The target is a DNA-binding protein of the UPF0278 family from Dyadobacter, possibly a single domain of it. The site is a mostly helical surface bordered by the C-terminal tail, and the binder is a nanobody of 121 residues.

Target sequence: MDQLDSFDRDIHSMTGFIENIENALALLSLDCNADPAVYAELVRNKMDYAGLLEDVKKKREAYIVSRQQNATGKATAATKKEYDRRNKAYLSTRSNYLKPGDN

Starting nanobody: QVQLQESGGGLVQAGGSLRLSCAASRSISGIHSMNWYRQPPGMQRELVATIKAFGLTDYADSVKGRFTISRDRARNTVYLQMNSLKPEDTGVYYCNARRITLKTVRVEEYWGQGTQVTVSS

Modelled complex:
Amino acid sequence: MDQLDSFDRDIHSMTGFIENIENALALLSLDCNADPAVYAELVRNKMDYAGLLEDVKKKREAYIVSRQQNATGKATAATKKEYDRRNKAYLSTRSNYLKPGDN
Amino acid sequence: QVQLQESGGGLVQAGGSLRLSCAASRSISGIHSMNWYRQPPGMQRELVATIKAFGLTDYADSVKGRFTISRDRARNTVYLQMNSLKPEDTGVYYCNARRITLKTVRVEEYWGQGTQVTVSS
Repeated sequence: MDQLDSFDRDIHSMTGFIENIENALALLSLDCNADPAVYAELVRNKMDYAGLLEDVKKKREAYIVSRQQNATGKATAATKKEYDRRNKAYLSTRSNYLKPGDN
Repeated sequence: QVQLQESGGGLVQAGGSLRLSCAASRSISGIHSMNWYRQPPGMQRELVATIKAFGLTDYADSVKGRFTISRDRARNTVYLQMNSLKPEDTGVYYCNARRITLKTVRVEEYWGQGTQVTVSS
């Protein structure tokens, strides 16, 4: 699996999940019997997932830069070691993600 | 109906470690969060750790750096690794699953029966 494809799939899934939360918040805003605690929970979750989405986008950009440096032969031992460390950590964390299935 | 079953509790010396497991009876599609709570003797139940979508985690301040929540999707199991245990960590630990169906904004919550953790000084 190409690492860039993995980033793009995760970004797509996270974006969709955030949109689903926004739609749920819109439904709650129109419901005079909505539980304010659930609304607050979804707002907090939207903020948390938006932060995570931004972090993943930054990691994707860092990966592209590192890949370009390796391709031009400018890679250093430190750069390659950091790339390998981040890739291993990302794949481990990704395997623990809760799928946004039928949420 | 989904059942949650905790295991891994017991008696341990201060400074020791335990790993709690919470097995779900079936895959819960769309689980919003899996949580660990604890109830110390004579006190109210308190949230200890949570794991949400995309691997987001959060912890009570009292356990940050010592406890780690994780999930194995293939086994429908959530873990709580508890290191550097202290006597104040003593209590009954409960697993909790919280599903919010976003299309209908329907909330479902499931609880385990609990597992005892006792940390001796």

Every structure and outcome here is a computed prediction, and none has been tested experimentally. Residues are numbered sequentially along each chain, not by an antibody scheme.

At the start, the binder's CDR2 loop covers the target's F17, Y49 and L52, with binder K52 reaching target N45 and D48. Its CDR3 lies across target N20, A24, L27, L28, V38, E41 and L42. Each trial mutates the binder of the moment, called the parent, which is the best design so far.

For binding to the target, is S29G+H32N an upgrade or a downgrade? Neither; it is predicted to be a sideways move, and the parent stays. Both positions are in CDR1. S29 has no steady contact, whereas the glycine forms a backbone-to-backbone hydrogen bond with target D102. Like the histidine it replaces, N32 only brushes target Y49, and it also grazes G101. The new bond to the tail brings the pair no net benefit.

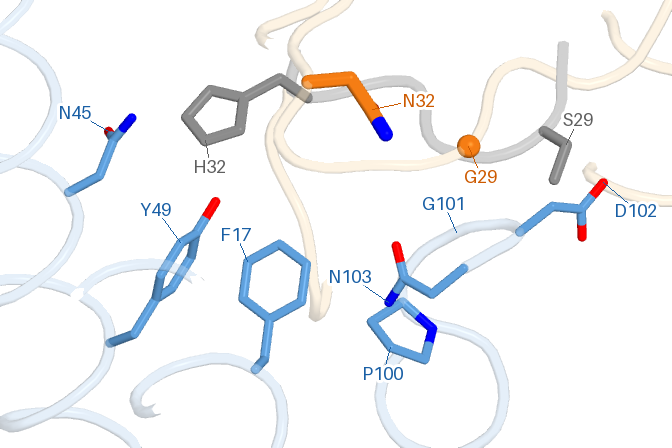
S29G+H32N near target Y49, G101 and D102, with old side chains in gray, new ones in orange and target residues in blue. Dashes in these pictures mark polar contacts in a single prediction; the text counts only contacts that most of the models share.

True or false: L102D would cost the binder some of its binding. False; it is predicted to gain binding, and this variant becomes the parent. In CDR3, the leucine rests against target N20, while the aspartate only skims N20 and L27. Elsewhere, binder framework residue R73 gains a salt bridge to the target's own D102. A smaller, charged side chain that is comfortable in water may let the rest of the binder settle better.

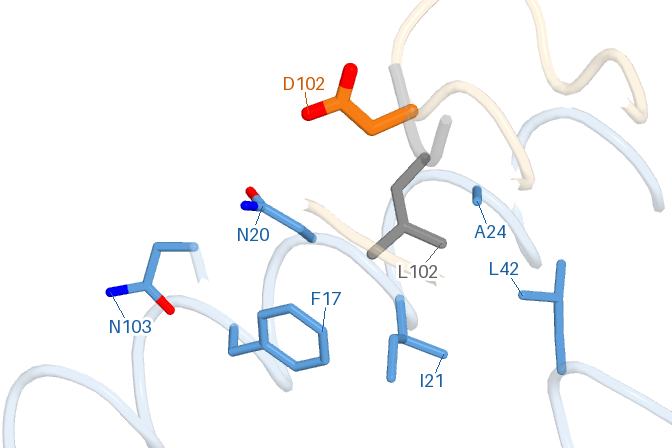
L102D beside target F17, N20, I21 and A24.

Does S29H+I31V leave binding intact? No, predicted binding is severely impaired. In this parent, I31 of CDR1 nestles against the hydrophobic target residues I21 and L42. Valine, one carbon shorter, loses both and merely grazes target N103. Position 29 trades a faint contact with target N103 for one with G101. The lost hydrophobic packing is the likelier cause, though this pair alone cannot establish it.

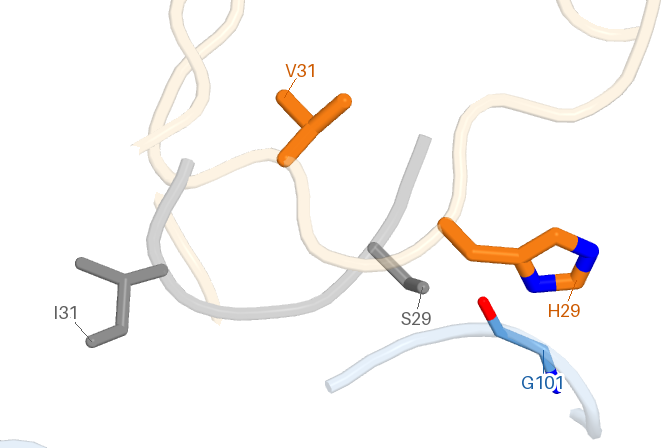
S29H+I31V near target G101, with the two designs overlaid.

Does G30D weaken or strengthen the binder's grip? It greatly weakens the modelled grip. The CDR1 glycine lies lightly against target F17 and N103, while the aspartate makes no lasting contact and the binder shifts. Binder I31 leaves target I21 and L42, and binder F54 leaves S13. New packing by binder H32, K52 and I100 does not compensate. There may be no room for a side chain here, or the loop may need glycine's backbone freedom.

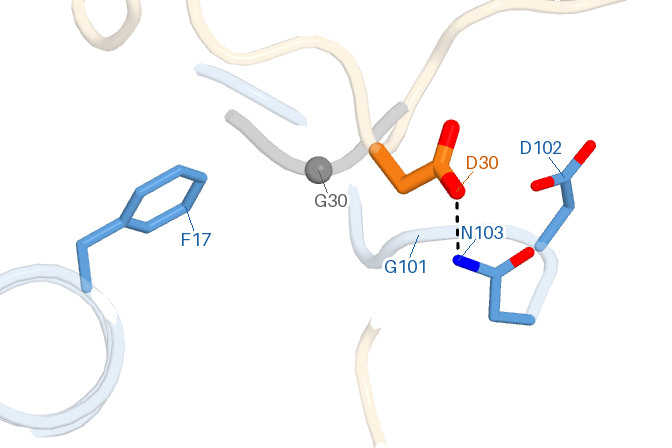
G30D near target F17, G101, D102 and N103.

Is K103E+V105L an upgrade or a downgrade? A downgrade, by prediction. In CDR3, the lysine's faint contact with target L27 disappears with glutamate. L105 meets the same hydrophobic patch as the valine, target A24, L27 and L28, but the binder sits differently. The larger side chain may displace the loop, or the charge reversal may be unwelcome on an acidic target. The two cannot be separated here.

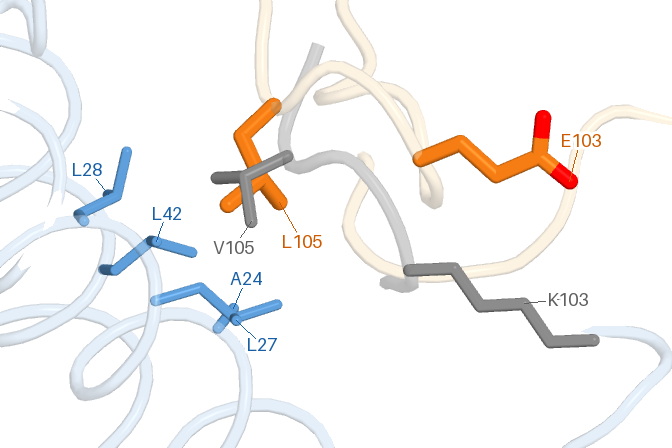
K103E+V105L by target A24, L27, L28 and L42.

True or false: H32S would cost the binder some of its binding. True, predicted binding drops. Histidine and serine both make only glancing contact with target Y49, so the contacts do not explain the loss. Asparagine was tolerated here alongside S29G, so histidine itself does not seem essential.

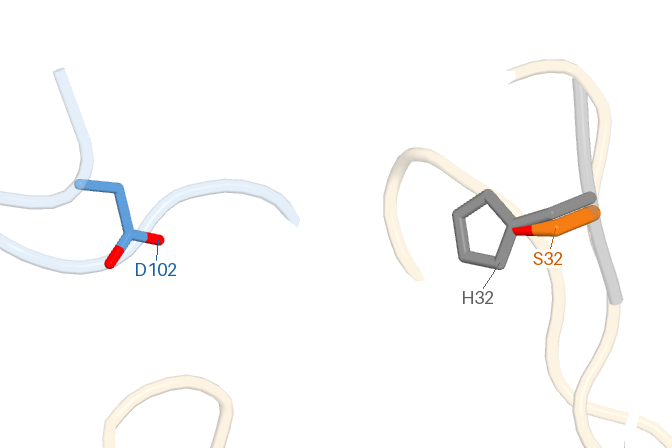
H32S, shown with target D102.

Does K52R+K103R leave binding intact? Yes, and it is predicted to improve it, so both mutations pass into the parent. In CDR2, R52 keeps the lysine's hydrogen bond to target N45 and salt bridge to D48, and now also packs against D48. Arginine's broad, flat charged group plausibly suits this polar pair. R103 just brushes target L27, as the lysine did. The gain comes despite the loss of binder R73's salt bridge to target D102 and binder V107's packing on V38. Position 52 shows the clearer change, but the credit belongs to the pair.

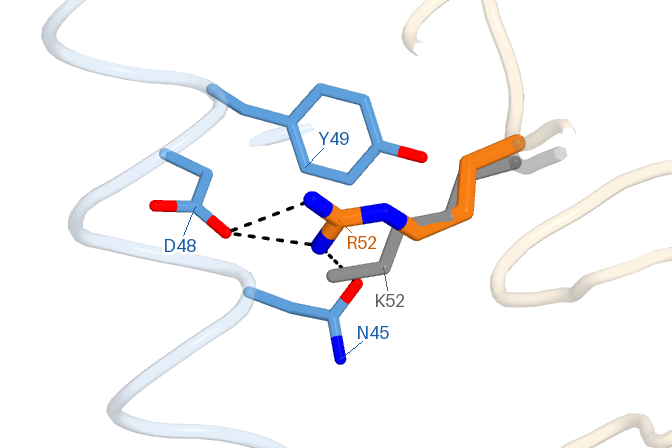
K52R with target N45, D48 and Y49.

Would D102W+V105M weaken or strengthen the grip? It weakens the predicted grip sharply. The aspartate hardly meets the target, whereas tryptophan spreads over target F17, N20, I21 and A24. M105 keeps target A24 and L28 but loses L27. The binder moves, and although its R73 gains a hydrogen bond to the backbone of target Y97, its I31 comes off I21 and L42 and its I100 comes off E41. The tryptophan may be competing with binder I31 for the same surface, so more contact at one position can mean a poorer interface overall.

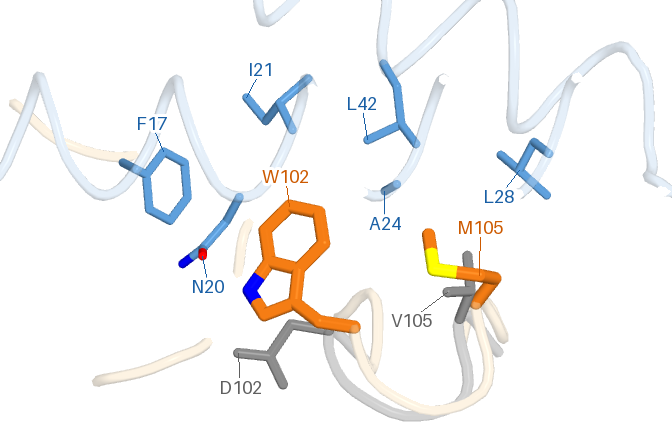
D102W+V105M against target F17, N20, I21, A24 and L28, with the two designs overlaid.

Is I31V by itself an upgrade or a downgrade? A large predicted downgrade. Valine again gives up target I21 and L42 for a slight touch on N103. The binder shifts, and its L56 loses target D48. This mutation is therefore damaging without S29H, probably because isoleucine's extra reach is needed to anchor CDR1 on the hydrophobic patch.

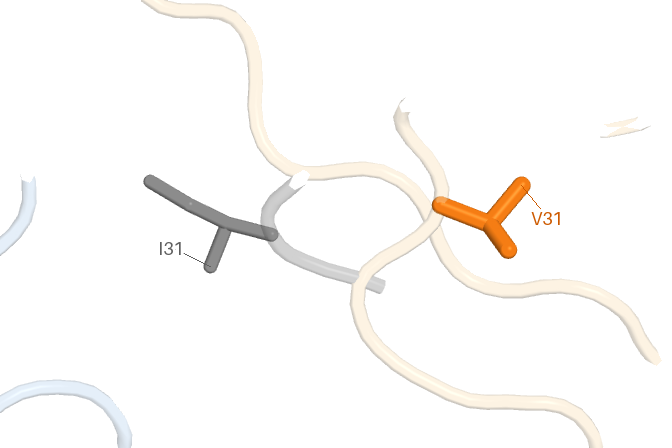
I31V with the two designs overlaid and no target residue close enough to be drawn.

True or false: F54M+L56I would cost the binder some of its binding. True, the predicted loss is severe. In the parent's CDR2, F54 fits among target S13, M14, F17, Y49 and L52, and L56 lies on D48, Y49 and L52. The variant cannot be placed reliably, so it has no new contacts to read. Both replacements remain hydrophobic, which suggests that shape matters: the flat ring, the leucine's branching, or both.

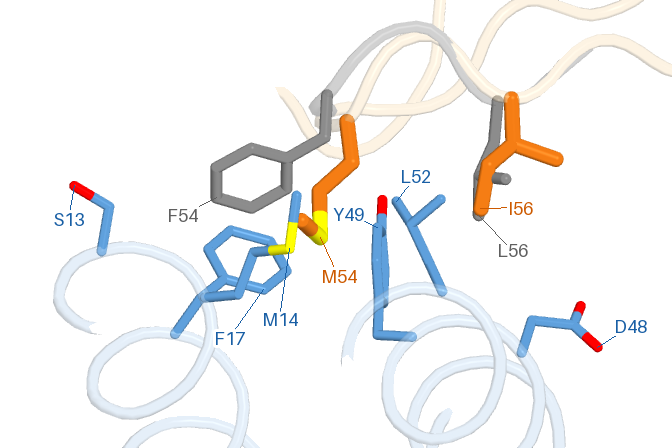
F54M+L56I by target M14, F17, Y49 and L52, with the two designs overlaid.

Does the reversion D102L leave binding intact? No, it impairs predicted binding. Where aspartate only grazes target L27, leucine presses on N20, I21 and A24. Binder F54 gains target Y97 and binder V107 regains V38, but binder I31 loses L42 and F54 loses S13. As with tryptophan, a hydrophobic residue here seems to disturb the seating of binder I31. Aspartate has now outdone leucine in two backgrounds.

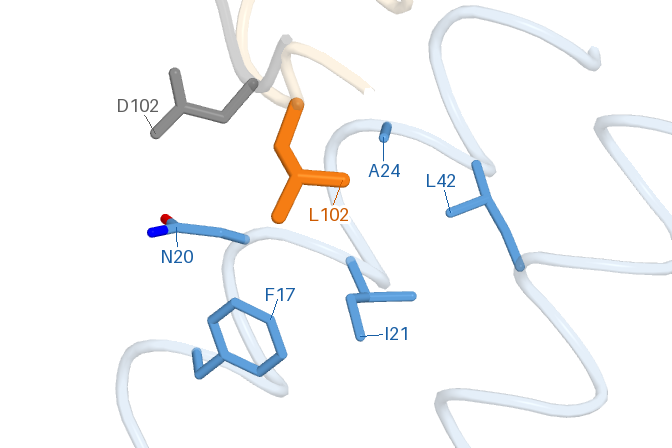
D102L beside target N20, I21, A24 and L42, with the two designs overlaid.

Does R52K+V105L weaken or strengthen the grip? The computed grip is much weaker. K52 retains the hydrogen bond to target N45 and the salt bridge to D48, but packs on N45 and Y49 instead of D48. The binder is repositioned, and L105 abandons target A24, L27 and L28 for N23. Every variant with a larger residue at 105 has shifted and fared worse, which points toward valine, although each carried a second mutation.

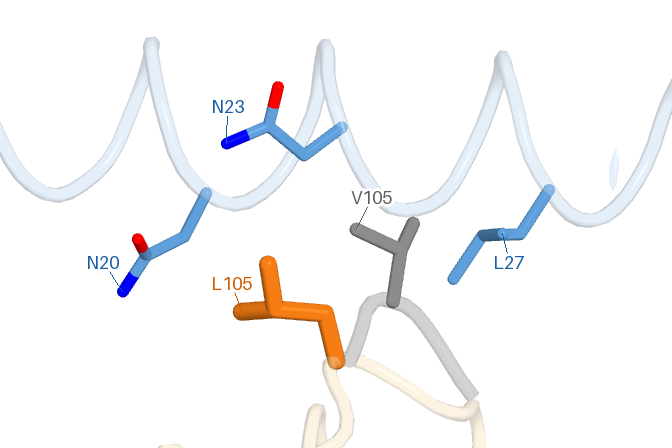
V105L near target N20, N23 and L27, with the two designs overlaid.

Is R52H+L56T an upgrade or a downgrade? A steep downgrade in the prediction, with no dependable binding arrangement. Histidine is shorter than arginine and mostly uncharged, so it is unlikely to reproduce the bonds to target N45 and D48. Threonine offers less hydrophobic surface than leucine to target Y49 and L52. Either change could be responsible.

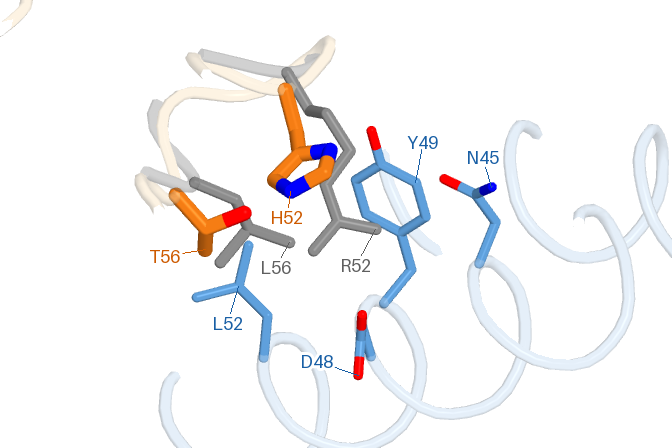
R52H+L56T by target N45, D48, Y49 and L52, with the two designs overlaid.

True or false: A53P+V107A would cost the binder some of its binding. False; predicted binding improves, and this variant is the new parent. In CDR2, P53 keeps the alanine's packing on target F17 and its backbone hydrogen bond to Y49, though it no longer packs on Y49. In CDR3, position 107 only brushes target V38 before and after. Binder I31 gains target F17, binder F54 gains L98 and binder R73 packs on D102, while binder I100 loses E41. Proline may stiffen CDR2 in a useful shape, but neither mutation is tested alone.

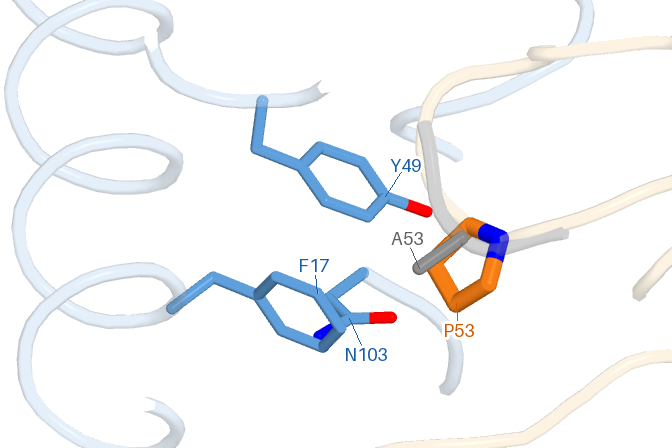
A53P with target F17, Y49 and N103, with the two designs overlaid.

Does L56D leave binding intact? No, predicted binding suffers badly, and the model finds no convincing placement for the binder. The leucine covers target D48, Y49 and L52. Aspartate would strip away that hydrophobic cover and put a negative charge beside target D48. This single mutation shows that position 56 is sensitive in its own right.

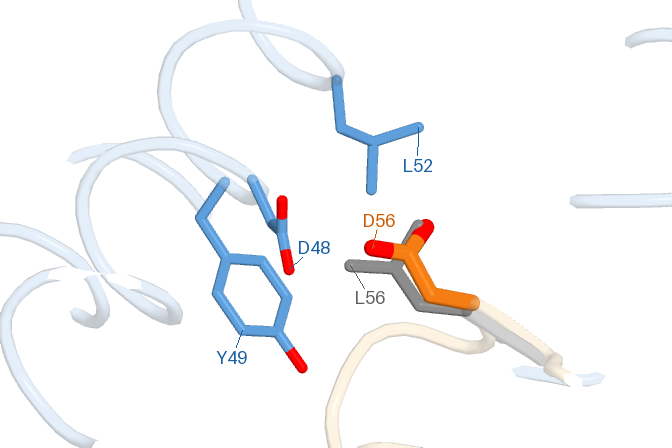
L56D by target D48, Y49 and L52, with the two designs overlaid.

Would G55D weaken or strengthen the grip? Neither, the predicted grip is essentially unchanged, and the parent is kept. This CDR2 glycine just touches target Y97. The aspartate has no steady contact, and the binder shifts at no evident cost. The side chain probably faces solvent, which would explain why a charge is tolerated here but not at the neighbouring position 56.

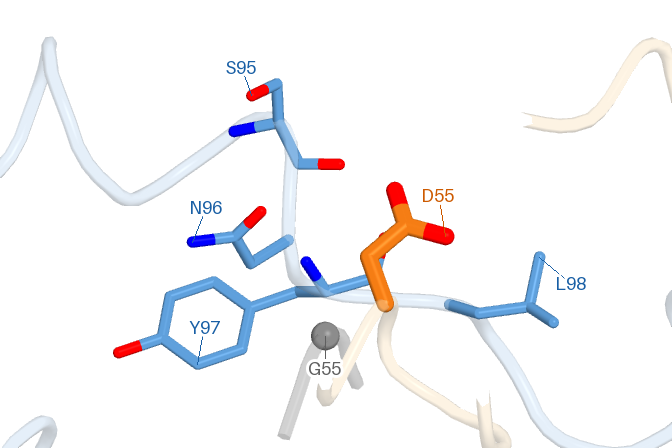
G55D near target N96, Y97 and L98.

Is R52Y+P53V an upgrade or a downgrade? A major predicted downgrade, leaving no trustworthy model of the complex. Tyrosine cannot replace arginine's salt bridge to target D48, and valine removes proline's backbone constraint next to target F17 and Y49. Both variants lacking a firm positive charge at 52 have fared very poorly, though each has another CDR2 mutation that may share the blame.

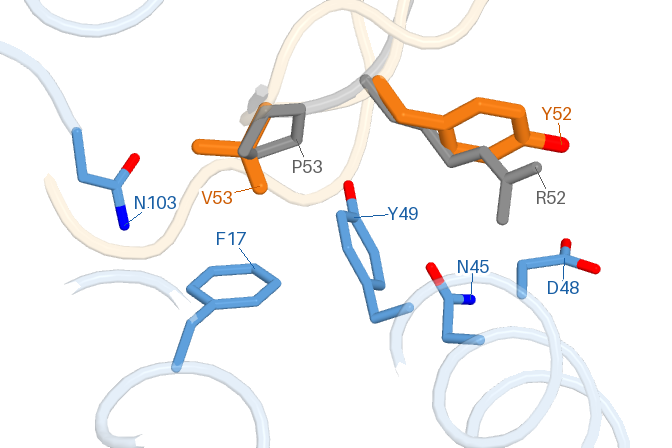
R52Y+P53V by target F17, N45, D48 and Y49, with the two designs overlaid.

True or false: I28S+G55L would cost the binder some of its binding. True, binding is predicted to fall. I28 in CDR1 loses its light contact with target D102, and position 55 loses its own with Y97. Neither replacement finds a steady partner, and binder R52 stops packing against target D48. Since 55 accepts aspartate, losing glycine is unlikely to be the whole explanation. An exposed leucine or an altered CDR1 shape may be responsible.

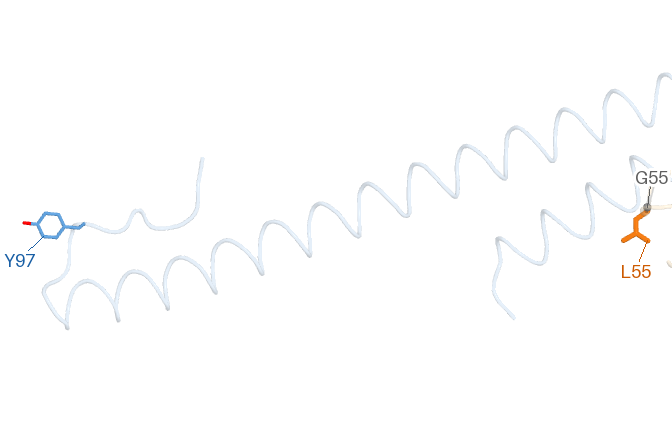
G55L near target Y97.

The best design overall carries K52R+A53P+L102D+K103R+V107A. It is predicted to bind far better than the starting nanobody, and its interface is modelled with confidence.

Final nanobody: QVQLQESGGGLVQAGGSLRLSCAASRSISGIHSMNWYRQPPGMQRELVATIRPFGLTDYADSVKGRFTISRDRARNTVYLQMNSLKPEDTGVYYCNARRITDRTVRAEEYWGQGTQVTVSS

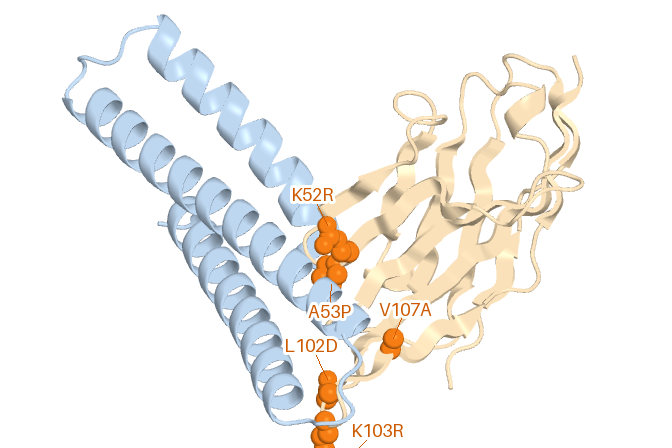
The whole final complex, with the target in pale blue, the binder in pale orange and side chains that differ from the start as orange spheres.

Against this target, the predictions favor a closely fitted hydrophobic centre. That means isoleucine at binder position 31 for target F17, I21 and L42, and leucine at 56 for D48, Y49 and L52. It also means keeping the aromatic ring at binder 54 against target S13, M14, F17, Y49 and L98, with proline at 53 beside it, although those two are judged only from paired mutations. From CDR3, a compact valine at 105 suits target A24, L27 and L28, and I100 covers L42.

Around that centre, the predictions favor positive side chains facing the target's acids. Binder R52 meets target D48 and N45, and the final model also pairs binder R98 with target E41, binder R73 with target D102 and binder R106 with target D31, though those arginines are never varied. Binder position 102 does best with a small, polar aspartate that makes little contact.

The predictions argue against shortening binder I31, replacing G30 or L56 with aspartate, and putting serine at 32 or a large hydrophobic residue at 102. Less certainly, they discourage enlarging binder V105 or removing the positive charge at 52. Extra contact is no bargain when it unseats the residues that already fit.